Side-chain swaps in a minibinder against a DUF86 protein

The site on the target, a DUF86 domain-containing protein from Bacteroidales, posed a problem of mixed chemistry. Its largely helical surface set aromatic and aliphatic side chains among arginines, a lysine and glutamates, so a binder had to cover nonpolar groups while accommodating charges of both signs. All structures and changes in binding were computed, and none was measured.

Target sequence: MDEYIEKHLYDVLLSINEVESYFPEGPKLFEEFRKEIILQRAVERNVEIMGEAINRILKIDPTFILPNARAIVNTRNKVIHGYDSVTTEFLWGLIIRHIPALKKDVLDLLNHPK

Starting minibinder of 70 residues: PPKVPRRTRERLKRSFRRAFEAAKSPSQAMQVYLDGMDAIDALDPNDDEMNELIDALDDEFHAFEPRAAA

A model of the two together, with the target as the first chain:
Amino acid sequence: MDEYIEKHLYDVLLSINEVESYFPEGPKLFEEFRKEIILQRAVERNVEIMGEAINRILKIDPTFILPNARAIVNTRNKVIHGYDSVTTEFLWGLIIRHIPALKKDVLDLLNHPK
Amino acid sequence: PPKVPRRTRERLKRSFRRAFEAAKSPSQAMQVYLDGMDAIDALDPNDDEMNELIDALDDEFHAFEPRAAA
């Protein structure tokens, strides 16, 4: 695997681990997340970092496959271009559905080296 | 160029509305929302189509949310 792609995959993983660190033990609850505006902004920031790292991978290899990356990249593009903010429920969907699936894909790629 | 036929996108949007109409609690509405995101992903849309479908899903969720709070 290209050294720069591997580096960017680690950057994705670091940002995922940061988001996971915000949700300690116990069930993840939307109604609690909805009340935590600072947490929402921290998650948005990490999604921006994830999306940037994924974009750098795709610049190196446009055929690179990360099945759960599109929602993340789409979200990053919304944030940096000054569009309306990402909704809390969409951000929650990323946390519950996309980020865990993306983590699995990234770990699988990192565990099956060049 | 469009990846997902317009009829398919419109059919999905109608299914969002029907699912939110059936939701009886904020918890059920969030589950409908998460299932809707899965349904959008399953269509493998391009970015414009994804934004269209997410906007529709968000609109239906927001319409339910004020109603459920009352």

Each trial altered the best design so far, termed the template, and was compared with it.

Trial 1. The swap L34D put an aspartate in binder helix 2, where leucine had rested against target I96 and R97. It was predicted to hurt binding greatly. No reliable bound arrangement emerged, probably because a short, charged side chain could not replace leucine's nonpolar contact.

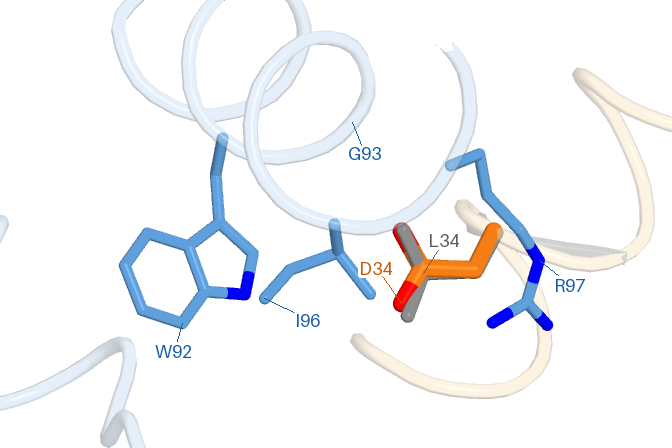
L34D overlaid on the template's pose, with the old side chain gray, the new one orange, and target W92, G93, I96 and R97 blue. These views use one predicted model apiece and draw its polar contacts as dashes; the text follows the consensus of the predictions, so the two can differ.

Trial 2. I54R replaced a helix 3 isoleucine that touched target F90. This binder was expected to bind far more weakly than the template. Its placement was uncertain, and a long cation plausibly suited neither the aromatic ring nor nearby target K78.

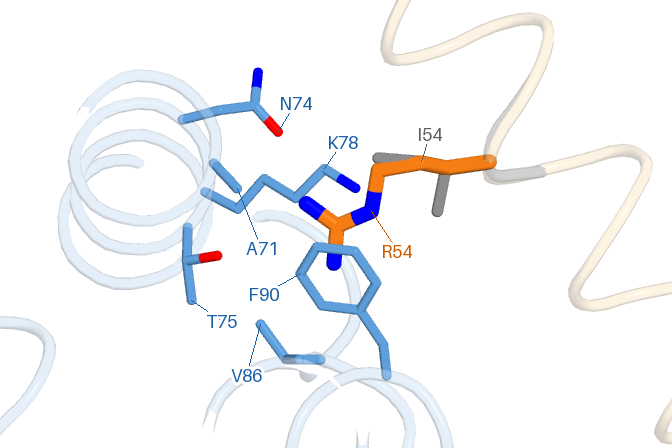
I54R overlaid on the template's pose, near target N74, K78, V86 and F90.

Trial 3. L34E/E65F changed the leucine beside target I96 and R97, along with a helix 3 glutamate salt-bridged to target R34. Predicted affinity was much lower than the template's. The complex could not be modelled with confidence. Lost nonpolar packing, the lost ion pair or both may have been responsible.

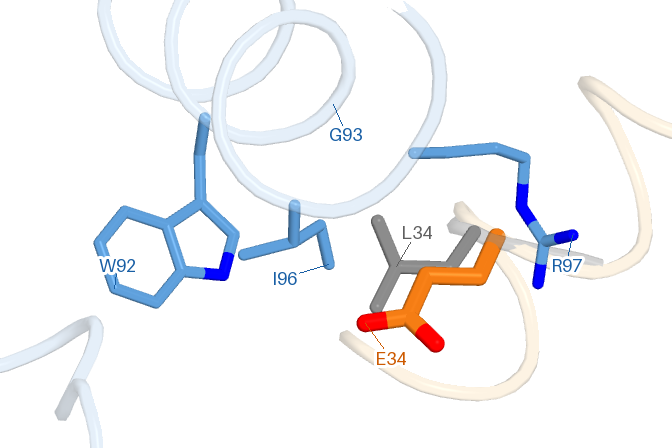
L34E with target W92, G93, I96 and R97.

Trial 4. M37Y/D41S altered helix 2, where the methionine lay against target F90 and G93 and the aspartate hydrogen-bonded to target H98. The pair was computed to be strongly affinity-reducing, and no dependable pose was found. A rigid ring may have fitted poorly over the glycine, or serine may have fallen short of the histidine.

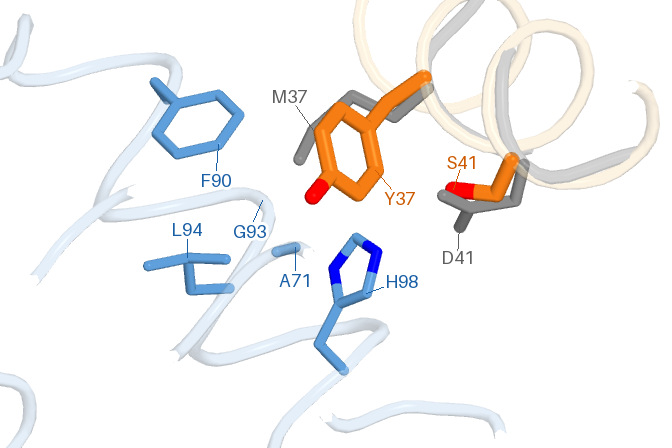
M37Y/D41S overlaid on the template's pose, near target F90, G93, L94 and H98.

Trial 5. I54M/F61Y exchanged two helix 3 residues that touched target F90 and E89, respectively. Judged against the template, it conferred diminished predicted binding. The binder's position was left unresolved, so contacts could not explain why these conservative swaps were unfavorable together.

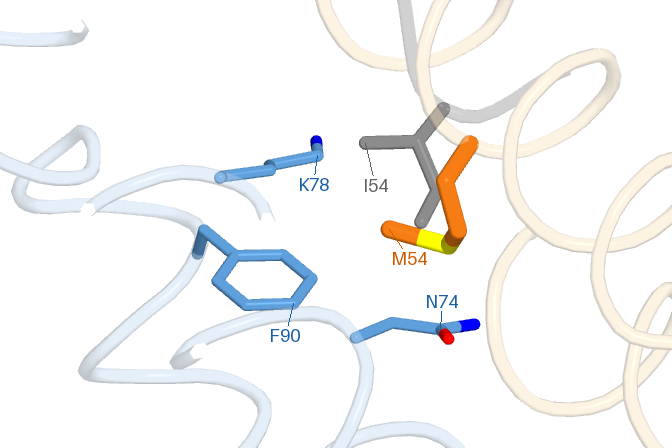
I54M with target N74, K78 and F90.

Trial 6. A39S/D58S replaced a helix 2 alanine with no steady target contact and a helix 3 aspartate that lay against target T87, close to the like charge of target E89. The pair was predicted to help binding greatly and was carried forward in the new template. Binder S58 hydrogen-bonded to target E89, and binder F61 gained contact with target F30. Trading repulsion for a hydrogen bond was a plausible cause, although neither swap was tested alone.

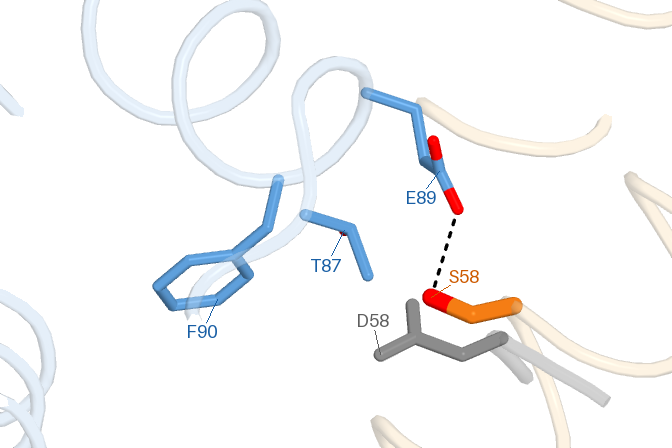
D58S with target T87, E89 and F90.

Trial 7. M30L/Q31W changed a helix 2 methionine nestled against target F30 and W92, and a neighboring glutamine that grazed target R97. This binder was modelled as binding far more weakly than the template. It had no well-defined pose, and either altered packing on the aromatic pair or tryptophan's bulk could have contributed.

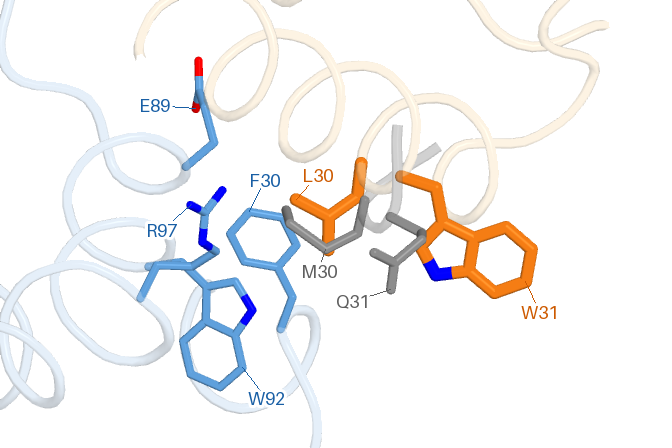
M30L/Q31W with target F30, E89, W92 and R97.

Trial 8. S58N replaced the serine hydrogen-bonded to target E89. Relative to the template, computed affinity was lower. Asparagine only brushed target S85, T87 and E89. Since both side chains were neutral, the result suggested that serine's small size and hydrogen-bond geometry mattered beyond the absence of charge.

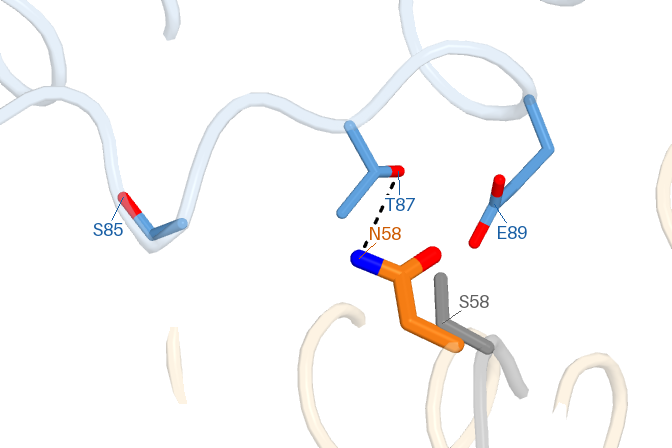
S58N with target S85, T87 and E89.

Trial 9. N51Y replaced a helix 3 asparagine that hydrogen-bonded to target N74 and touched target K78. The prediction classed it as affinity-reducing. Tyrosine lay against both residues without the hydrogen bond, while binder M50 shifted from target N74 to A71. Ring packing apparently did not repay the lost polar interaction.

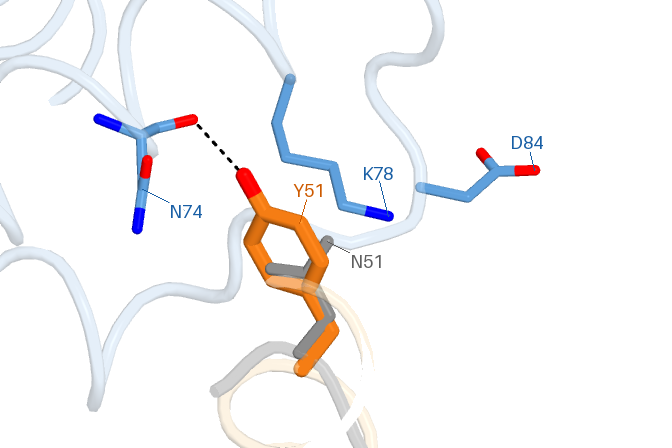
N51Y with target N74, K78 and D84.

Trial 10. M30L/L34F changed the methionine on target F30 and W92 and the leucine on target I96 and R97. Compared with the template, it gave sharply diminished predicted binding. No trustworthy complex resulted. Both positions had stayed nonpolar, which implied that shape mattered at one or both.

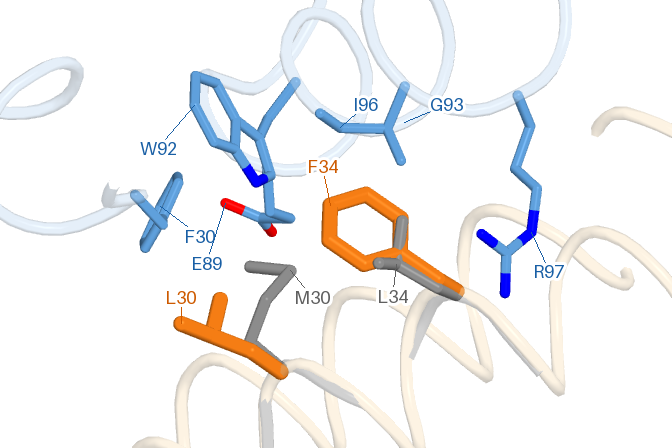
M30L/L34F overlaid on the template's pose, near target F30, W92, I96 and R97.

Trial 11. Y33M replaced a helix 2 tyrosine that lay across target E89 and F90 and hydrogen-bonded to the F90 backbone. The swap was expected to hurt binding severely. The binder could not be placed reliably, perhaps because methionine offered neither the flat ring nor the hydroxyl.

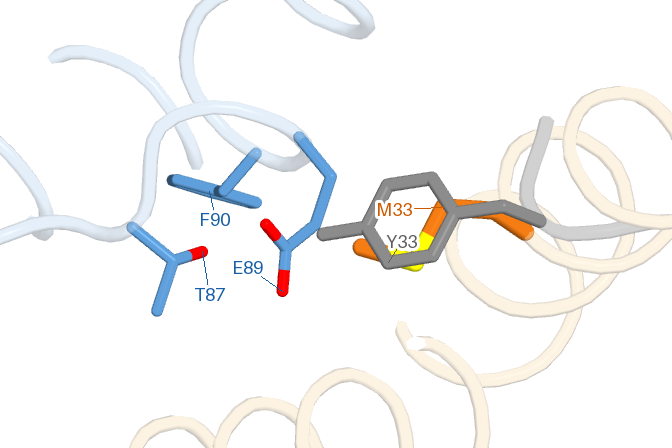
Y33M with target T87, E89 and F90.

Trial 12. M30L alone changed the residue against target F30 and W92. This binder was predicted to bind more weakly than the template. Leucine still touched both rings, but binder L34 and D38 lost packing against target R97, and binder S58 lost its hydrogen bond. Binder D47 and M50 gained contacts with target N77 and A71, respectively, so the branched side chain may have shifted the whole binder. The larger losses in trials 7 and 10 suggested that Q31W and L34F had each added harm.

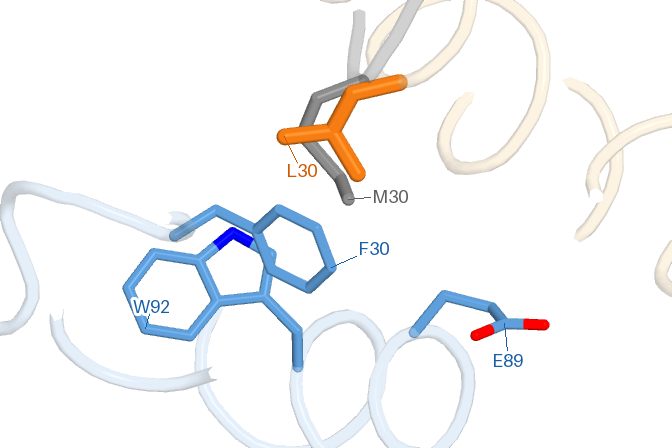
M30L with target F30, E89 and W92.

Trial 13. M50F replaced a helix 3 methionine that touched target N74. Predicted affinity was higher, and the variant became the template. Phenylalanine reached target R70, A71, N74 and F90, while binder M30 gained contact with target E89. The broad ring probably filled space that methionine had left open, extending the nonpolar cover of target F90.

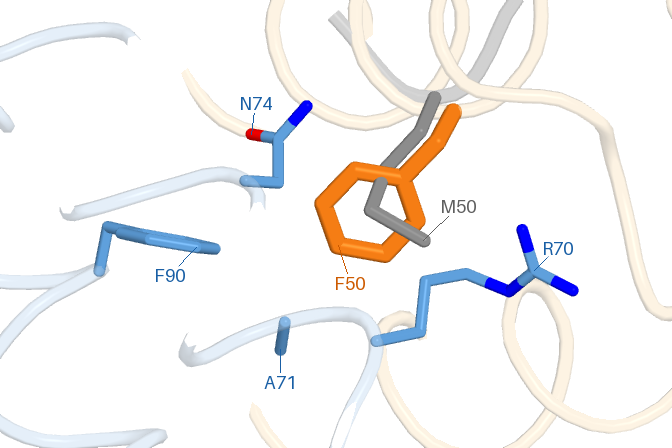
M50F with target R70, A71, N74 and F90.

Trial 14. D41Y replaced the helix 2 aspartate hydrogen-bonded to target H98. The swap was modelled as affinity-reducing. Tyrosine touched target R70, A71 and H98 but lacked that bond, and binder L34, D38 and F50 lost packing against target I96, R97 and A71, respectively. The ring may have crowded binder F50, and new polar links from binder D47 to target N77 and binder D55 to target K78 apparently did not compensate.

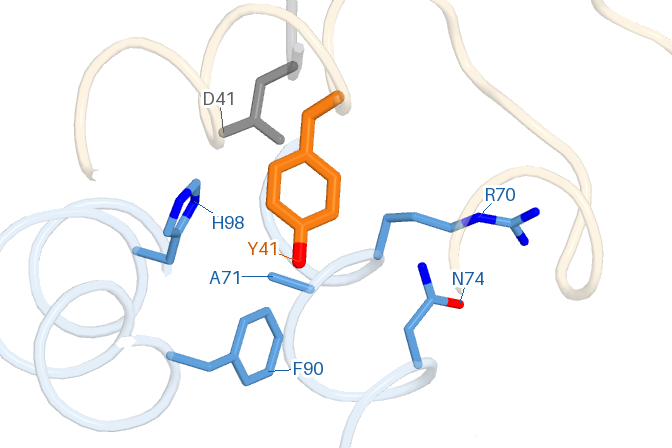
D41Y with target R70, A71, N74, F90 and H98.

Trial 15. P66A replaced a proline late in helix 3 that had no steady target contact. Judged against the template, it conferred improved predicted binding and was carried forward. Alanine made no lasting contact either, and binder M30 lost touch with target E89, so the contacts did not explain the gain. Removing proline may have steadied the helix bearing binder F61, H62 and E65.

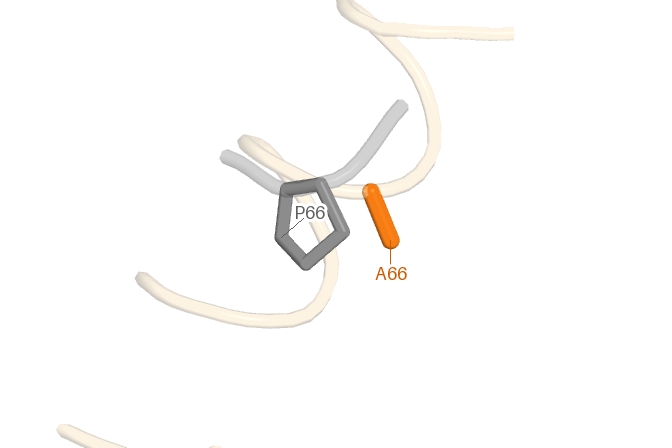
P66A, with no target residue near enough to be drawn.

Trial 16. Y33V/H62Y changed the tyrosine on target E89 and F90 and a helix 3 histidine hydrogen-bonded to target E89. The pair was computed to hurt binding greatly. Binder Y62 kept the histidine's interactions, whereas V33 touched only target E89, losing both the packing and the backbone bond at target F90. Some contacts formed elsewhere, but binder F50 left target A71 and binder N51 lost its bond to target N74. Together with trial 11, this pointed to the loss of Y33, though a cost from H62Y could not be excluded.

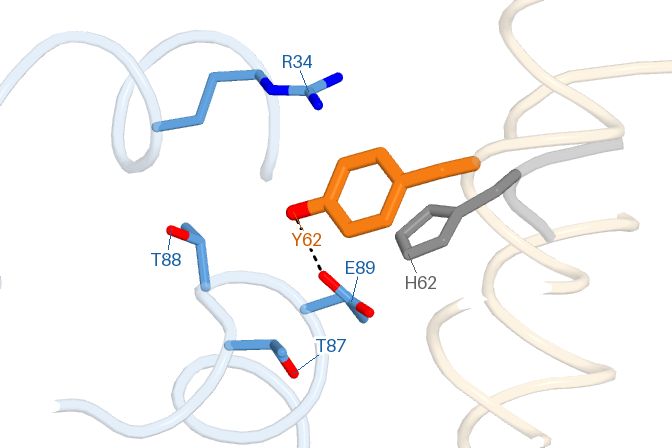
H62Y with target R34, T87, T88 and E89.

The best design, from trial 15, carried A39S/M50F/D58S/P66A. It had a confidently modelled interface and was predicted to bind far better than the starting design.

Final sequence: PPKVPRRTRERLKRSFRRAFEAAKSPSQAMQVYLDGMDSIDALDPNDDEFNELIDALSDEFHAFEARAAA

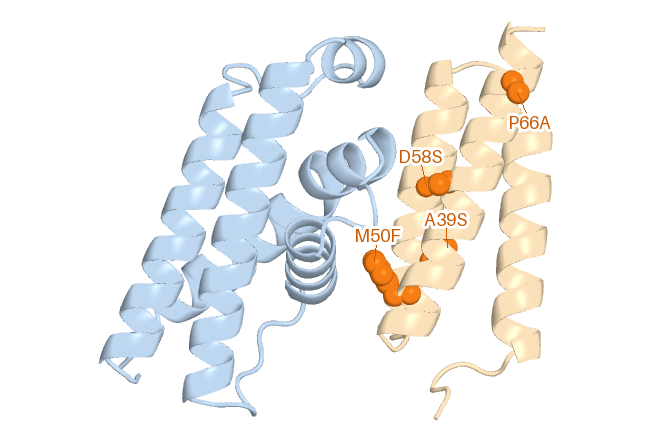
The final complex, with the target pale blue, the binder pale orange, and side chains that differ from the start as orange spheres.

The predictions favored a closely fitted nonpolar center. Binder Y33, M37, F50 and I54 surrounded target F90, with tyrosine also bonding to its backbone and phenylalanine preferred to methionine at position 50. Beside them, a flexible methionine at binder position 30 met target F30 and W92, and a leucine at 34 met target I96 and R97. Around this center, the predictions favored compact hydrogen-bonding groups: binder D41 for target H98, N51 for target N74 and K78, and S58 for target E89. Salt bridges from binder D35 and D38 to target R97, and from binder E65 to target R34, persisted but were not tested singly. The predictions disfavored an acid at binder position 34 and probably at 58, arginine at 54, tyrosine at 41 or 51, proline at 66, and replacement of M30 or Y33 even by the nonpolar residues tried.